The site on this DUF465 domain-containing protein from Sphingopyxis poses a problem of mixed chemistry. Along a helix and the loop leading into it, exposed hydrophobic side chains lie among arginines, a lysine and a few acidic residues. A binder has to cover the greasy surface without stripping water from charges that it cannot pair.

Target sequence: MIFHPSFYRLTQLHRQLDDAERREARRRSVDPFRLLRLKTLKLVVKERLVALTLRSPALRPALAR

Starting nanobody (VHH): AVQLQASGGGFVQPGGSLRLSCAASGFISSIAIFGWFRQAPGKEREFVSAINWSIGTELYADSVKGRFTISRDNSKNTVYLQMNSLRAEDTATYYCARRDPSSLFDVTRYGGIVVWGQGTQVTVSS

This is the structural model for those sequences.
């Protein structure tokens, strides 16, 4: 298995975006534009993570979760 | 300057359908987000649906999920709201809005201008 710095950084970013999205969704006065932006960025990061696993099969188990 | 023009409202019986259009003029940032809001008399304006202009991710208020579908046509600079299974409580003035984030990379801070279009009336009554 090859260490993949971009995979680690993107996984951390996805976690940070997920946390921000959950915090926004729990607010009393939700900002739907911010919520949608966070959802969109999570999708973009997820797609990049999937692309990395297609080039490196050793990374695939990390995305299945 | 950006202008938004909402159209497609009208009178319809319960269970009927309408499609609203929101035409934008001027430049549209690739990270822009378009939204539909509505306001019934005596009530506060409430969120209905939103779509990311370039990626097409969608968001819906719980009250309209499964009945309304937002979409966009990038070549026509237009966002649509397909409203099906309409109910009396959907009666309202519907507004299109756009927000451009001030930074693509600052997801924790939010700057940007919200532009509102003129409203279009939707009336659901037998």
């Amino acid at each position: 298995m090859i260490f993949h710095p971009s995979f680690y950084r993107l996984t951390q970013l996805h976690r940070q975006l997920d946390d921000a999205e959950r915090r926004e969704a729990r607010r009393r006065s939700v900002d739907p534009f911010r919520l949608l932006r966070l959802k969109t960025l999570k999708l973009v990061v997820k797609e990049r993570l999937v692309a990395l696993t297609l080039r490196s099969p050793a990374l695939r188990p990390a995305l299945a979760r | 300057a950006v202008q938004l023009q909402a159209s497609g409202g009208g009178f319809v019986q319960p269970g009927g359908s309408l499609r609203l259009s929101c035409a934008a003029s001027g430049f549209i940032s690739s990270i822009a987000i378009f939204g539909w809001f509505r306001q019934a008399p005596g009530k506060e304006r409430e969120f209905v649906s939103a779509i990311n202009w370039s990626i097409g991710t969608e968001l819906y208020a719980d009250s309209v999920k499964g009945r309304f579908t937002i979409s966009r046509d990038n070549s026509k600079n237009t966002v649509y709201l397909q409203m099906n299974s309409l109910r009396a409580e959907d009666t309202a003035t519907y507004y299109c809005a756009r927000r451009d984030p001030s930074s693509l990379f600052d997801v924790t801070r939010y700057g940007g201008i919200v532009v509102w279009g003129q409203g279009t009336q939707v009336t659901v009554s037998s």

The structures were computed, as was every effect on binding, from a prediction model's assessment of the interface; nothing was measured. Residues are numbered sequentially along each chain, not by an antibody scheme.

In the starting model, the nanobody's framework residues F37 and F47 rested against target P32, while its R99 paired with target D31 and lay against target F33. Each design was made from, and compared with, the best one so far, called the reference. At first this was the starting nanobody.

## Design 1: N52I+T57V

Both changes fell in CDR2, where N52 lay against target T40 and T57 hydrogen-bonded to it. According to the prediction, the variant bound far worse than the reference. It could not be placed reliably on the target, so there were no new contacts to read. Valine keeps threonine's shape but lacks its hydroxyl, making the hydrogen bond a plausible casualty, though N52I may have contributed.

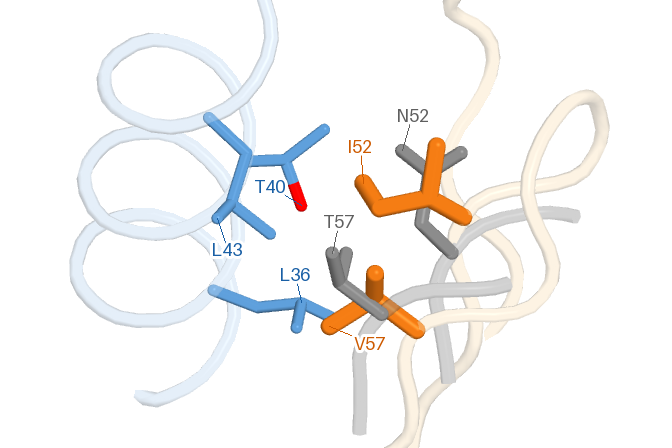
N52I+T57V beside target L36, T40 and L43, with old side chains in gray, new ones in orange and target residues in blue. The close-ups each come from a single predicted structure, whose polar contacts are dashed; the description keeps to bonds found in a majority of the models.

## Design 2: I33P+I55A

In CDR1, I33 touched target F33, L36 and R37, and in CDR2, I55 touched target T40. The predicted outcome for engagement of the target was a loss. The model settled on no trustworthy arrangement. Proline may have distorted CDR1, and alanine would have offered less surface to the helix, but the two effects could not be separated.

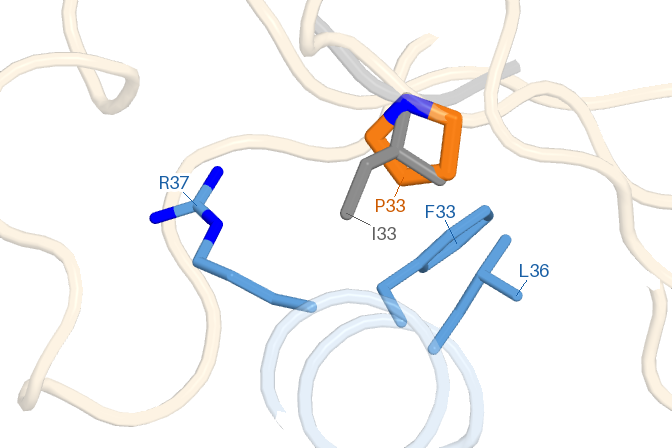
I33P with target F33, L36 and R37.

## Design 3: L104Y+T108S

In CDR3, L104 only grazed target R37, and T108 had no consistent partner. The predicted binding outlook was strongly positive, and this design became the reference, carrying both changes forward.

Y104 made a backbone hydrogen bond with target R37 and leaned on L41, while S108 brushed target R34. Elsewhere, binder I31 met target R37, and binder R109 formed a salt bridge with target E24, at the price of approaching the like-charged R27. The spread of new contacts suggests that CDR3 settled differently as a whole, through either change or both.

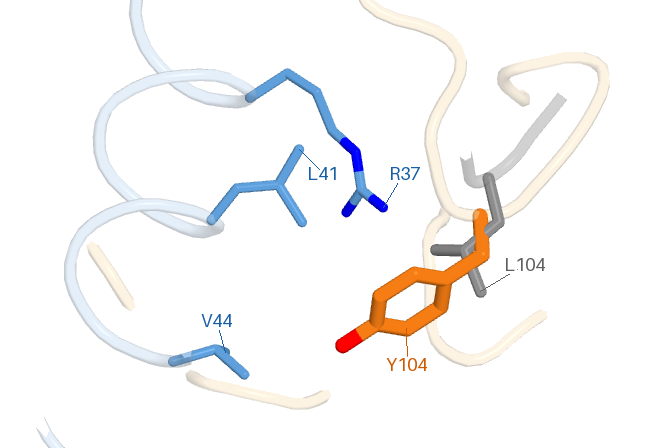
L104Y with target R37, L41 and V44.

## Design 4: L59I+R109P

L59 in CDR2 covered target P32, L35, L36 and K39. R109 in CDR3, besides pairing with target E24, lay along R27 and R34 and hydrogen-bonded to the S29 backbone. In the model, the variant engaged the target far less strongly than the reference did.

I59 lost target L35, P109 kept only R34, and neighbouring binder Y110 let go of target D31. Proline offers neither arginine's reach nor its charge, which probably loosened the hold on the target loop.

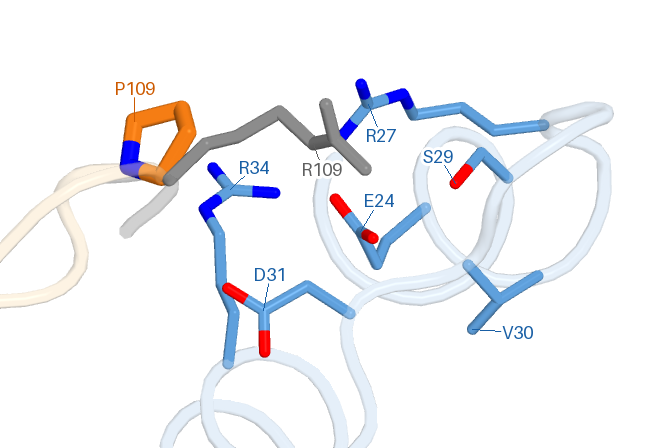
R109P with target E24, R27, S29, D31 and R34.

## Design 5: E58D+S108L

E58 in CDR2 made glancing contact with target L36, as S108 in CDR3 did with target R34. The variant showed a large loss in computed affinity. D58 remained peripheral, and L108 found no lasting partner. Binder V107 shifted from target L38 to R37, and both the Y104 bond to target R37 and the R109 bridge to target E24 disappeared. A leucine at 108 may have displaced CDR3, although E58D was not tested separately.

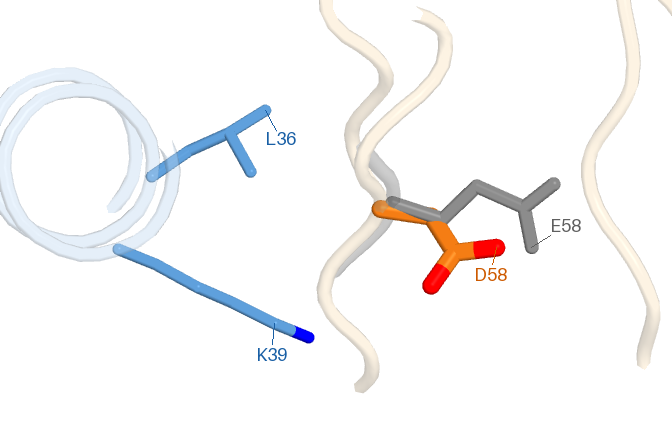
E58D with target L36 and K39.

## Design 6: I31T+I33D

Both CDR1 isoleucines rested on target R37, and I33 also touched target F33. The variant was predicted to bind better than the reference and replaced it, so both changes were kept.

T31 made a backbone hydrogen bond with target R37, and D33 formed a salt bridge to it while touching F33 and L36. Binder T57 also gained contact with target L36 and K39. The likely benefit was that an arginine which CDR1 had met with hydrocarbon now had polar partners there, including an opposite charge.

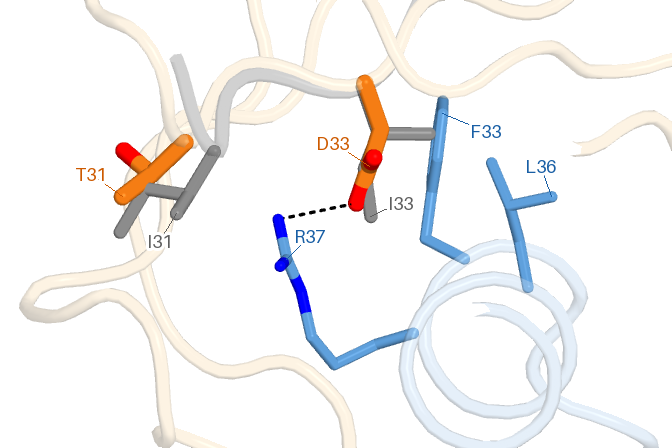
I31T+I33D with target F33, L36 and R37.

## Design 7: G35F+L59F

G35 in CDR1 scarcely reached target F33, while binder L59 sat against target P32, L35 and L36. The modelled result was a loss of engagement. F35 contacted target F33 and L36, but F59 traded L36 for K39. Binder D33 came away from target F33, and binder Y110 no longer rested on D31. The added rings seem to have made their contacts at the expense of existing ones.

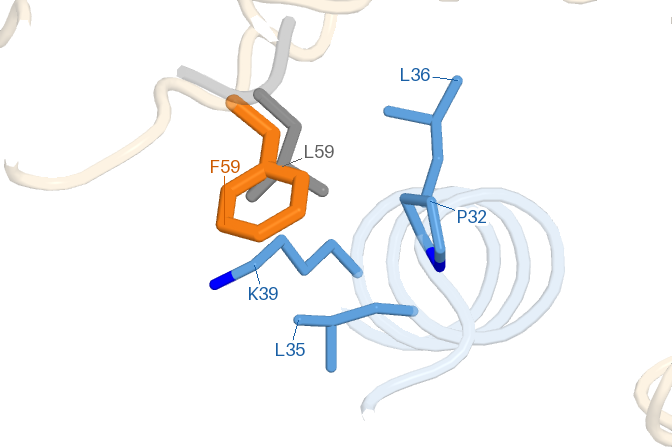
L59F with target P32, L35, L36 and K39.

## Design 8: P101S+Y110W

In CDR3, P101 skimmed target R37, and Y110 lay on target D31 with a backbone hydrogen bond. The computed outlook for binding was about neutral, and the reference stayed. S101 hydrogen-bonded to target R37, while W110 kept the D31 bond and spread onto V30 and P32. Binder E58 also gained a backbone bond with target K39. The contacts did not explain why these additions brought no benefit.

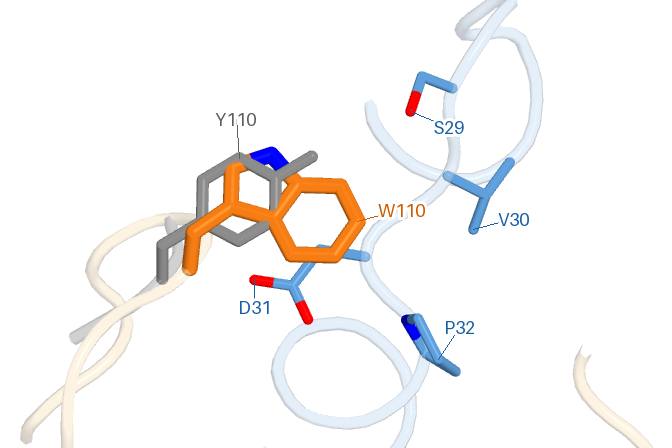
Y110W with target S29, V30, D31 and P32.

## Design 9: L59I+V107Q

Binder L59 touched target P32, L35 and L36, while V107 in CDR3 sat on target L38 and made a backbone hydrogen bond with R34. As modelled, the variant held the target less strongly than the reference did. I59 kept the same partners, but Q107 only brushed target R34 and R37, and binder R109 lost target E24 and R27. This points toward CDR3, where a polar glutamine probably suited target L38 less well than valine.

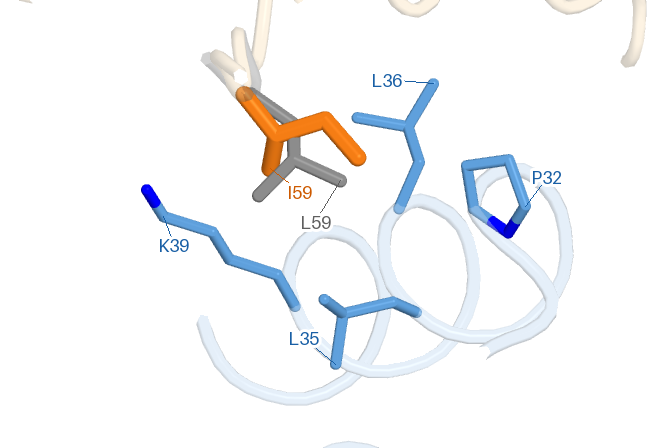
L59I with target P32, L35, L36 and K39.

## Design 10: G35N+T57E

Binder G35 was just within reach of target F33. Binder T57 nestled among target L36, K39 and T40, hydrogen-bonding to the last. Predicted affinity fell sharply, and no dependable binding geometry emerged. Glutamate might look like a partner for target K39, but it was perhaps too long for threonine's niche. Replacing the glycine could also have strained the nanobody.

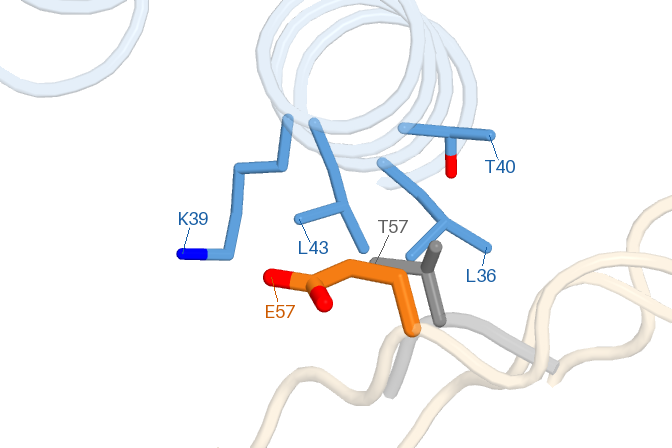
T57E with target L36, K39, T40 and L43.

## Design 11: Y104Q+S108Q

Binder Y104 had its backbone bond with target R37 and its contact with L41, while S108 lightly touched target D31 and R34. By the prediction, the variant bound about as well as the reference, which was retained. Q108 stayed marginal, Q104 only grazed target R37 and L41, and binder F105 left L41. The thinner contacts did not account for the even result, but tyrosine at 104 appeared dispensable in this setting.

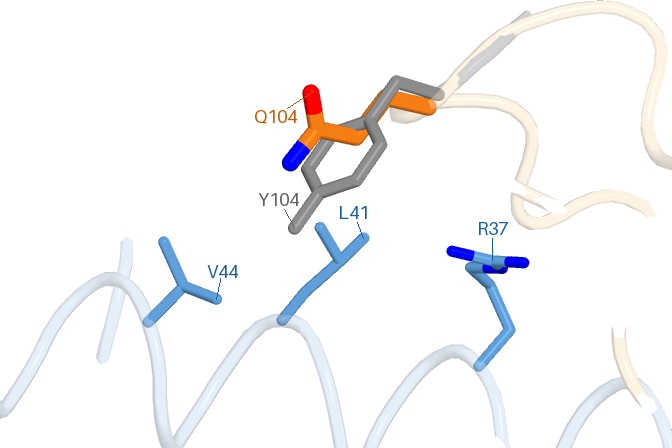
Y104Q with target R37, L41 and V44.

## Design 12: L59F+P101D

Binder L59 occupied the patch formed by target P32, L35 and L36, and binder P101 lay at the edge of target R37. The computed effect on engagement was a loss. F59 again exchanged target L36 for K39, and D101 formed no salt bridge with R37. Binder Y104 and Y110 gained some packing, but R109 parted from target E24 and R27. Either a poorly fitting ring or a CDR3 loosened by losing its proline could have been responsible.

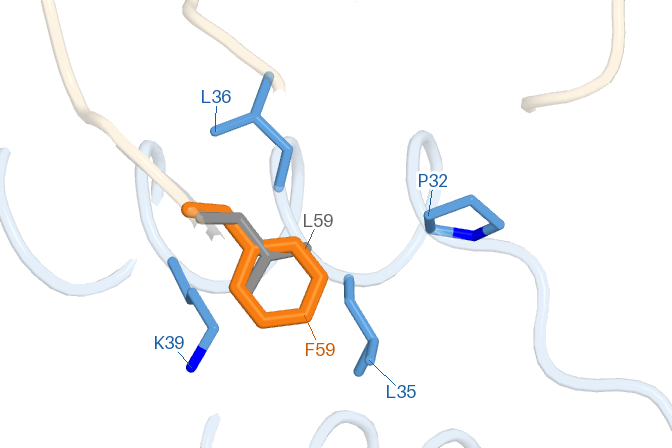
L59F with target P32, L35, L36 and K39.

## Design 13: D33P+L59Y

Binder D33 paired with target R37 and touched F33 and L36, while L59 covered the adjoining hydrophobic patch. The predicted outlook was strongly negative. The complex was too uncertain for its contacts to be read. Proline removed a charge partner for target R37, and tyrosine put a large ring where phenylalanine had already accompanied losses, so both may have hurt.

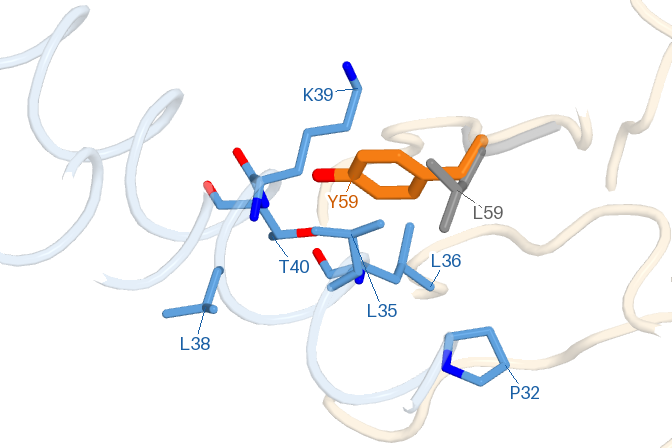
L59Y, laid onto the earlier design's pose, with target P32, L35, L36 and K39.

## Design 14: V107A+R109F

In CDR3, V107 contacted target R34 and L38, and R109 reached target E24, R27, S29 and R34. The variant was computed to engage less strongly than the reference. A107 made no persistent contact, and F109 lay along the target helix, on R34, R37, L38 and L41. Binder Y104 and Y110 lost their backbone bonds with the target. The aromatic packing apparently did not repay the lost polar interactions.

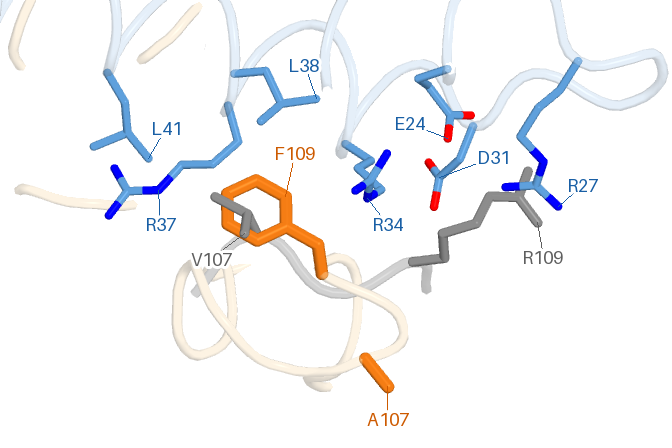
V107A+R109F with target E24, R27, R34, R37, L38 and L41.

## Design 15: A50W+T57K

In CDR2, A50 just touched target L36, and T57 fitted against target L36, K39 and T40. The model gave a large loss in affinity and no reliable placement of the nanobody. Both replacements were much bigger than the originals and may have held CDR2 off the helix. Lysine would also have brought a positive charge near target K39.

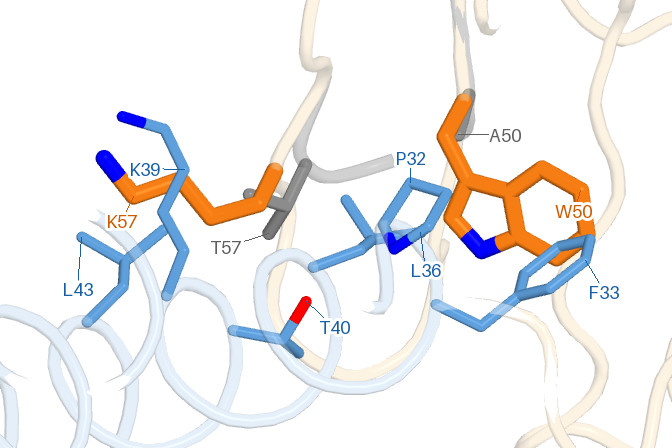
A50W+T57K, laid onto the earlier design's pose, with target F33, L36, K39 and T40.

## Design 16: L59V+Y110A

Binder L59 spanned target P32, L35 and L36, and binder Y110 held target D31 through packing and a backbone bond. The prediction had this variant binding worse than the reference. V59 reached only target L36, A110 had no stable contact, and binder Y104 slipped off target L41. Shortening both side chains probably left too little surface against the start of the helix.

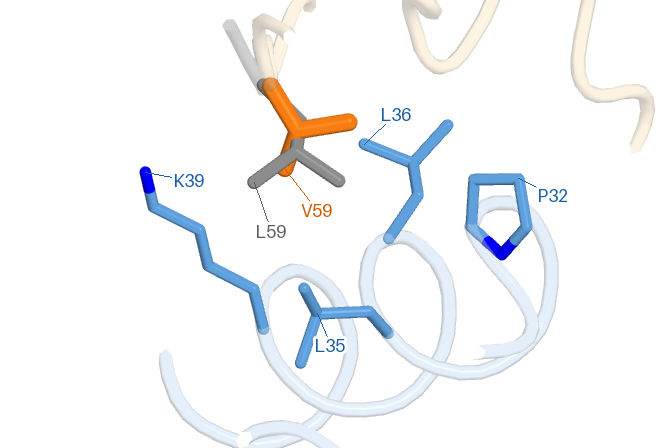
L59V with target P32, L35, L36 and K39.

## Design 17: N52D+E58T

In CDR2, N52 rested on target T40, and E58 skimmed target L36 and K39. The predicted outcome was essentially no change, and neither change was carried forward. D52 kept target T40 and added a salt bridge with R37, while T58 made a backbone hydrogen bond with target K39. Since binder D33 already paired with that arginine, a second carboxylate may have had little to add.

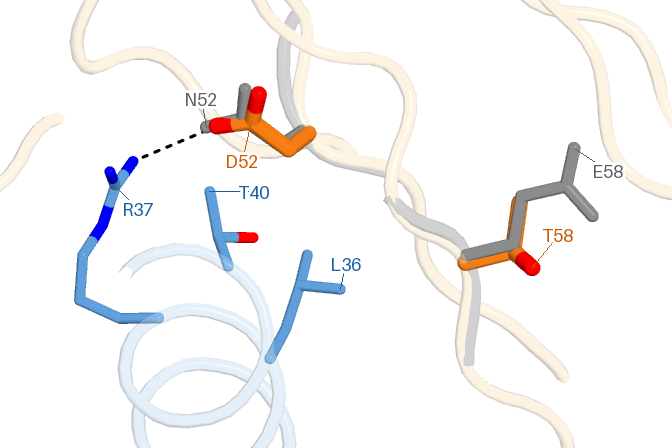
N52D+E58T with target L36, R37 and T40.

## Design 18: D33A+N52D

Binder D33 bridged to target R37 and touched F33 and L36, while binder N52 lay on target T40. The modelled binding outlook was positive, and this design became the reference.

A33 kept only target F33, and D52 took over the salt bridge with R37 while staying on T40. Binder T31 now rested against R37 without its backbone bond. Read alongside design 17, this suggests that one carboxylate at 52 served better than two close together, which would repel each other and cost more to desolvate. Neither change was tried alone.

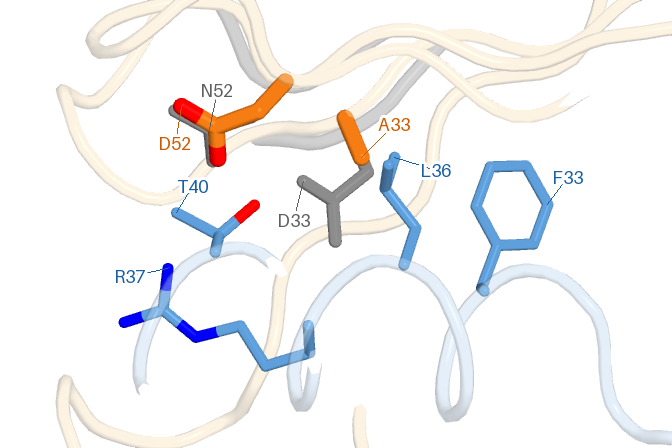
D33A+N52D with target F33, L36, R37 and T40.

## The overall result

Design 18 ranked highest, with predicted binding far better than that of the starting nanobody. It differed from the start by I31T+I33A+N52D+L104Y+T108S.

Final sequence: AVQLQASGGGFVQPGGSLRLSCAASGFISSTAAFGWFRQAPGKEREFVSAIDWSIGTELYADSVKGRFTISRDNSKNTVYLQMNSLRAEDTATYYCARRDPSSYFDVSRYGGIVVWGQGTQVTVSS

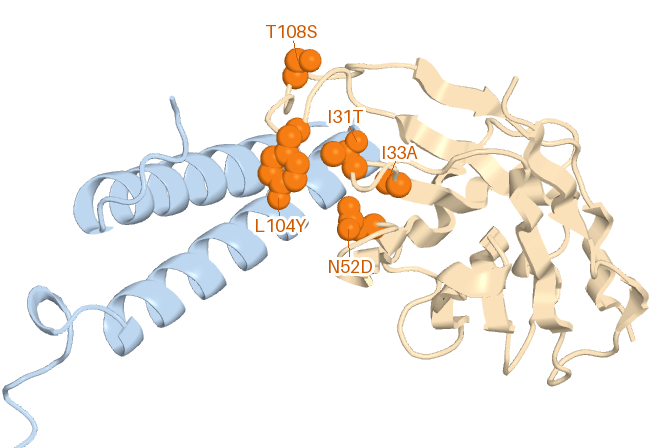
The whole final complex, with the target in pale blue, the binder in pale orange and side chains that differ from the start as orange spheres.

## What this target wants from a binder

The predictions favored hydrophobic cover for target P32, F33, L35 and L36, supplied by binder F37, F47, A33 and L59. Beside it, they favored a threonine at binder 57 to hydrogen-bond with target T40, and an acidic partner for target R37, best as aspartate at 52 with alanine at 33.

In CDR3, the preferred designs had arginines at 99 and 109 paired with target D31 and E24, a compact valine at 107 on target L38, and an aromatic residue at 110 against target D31. Binder positions 104 and 108 were more forgiving, accepting glutamines together.

The predictions disfavored designs with proline at binder 33 or 109, larger residues at 35 or 50, any tested replacement of T57 or L59, or a broken salt bridge to target E24. Because changes always came in pairs, these warnings are firmest where losses recurred with different partners, as at 57, 59 and the E24 bridge.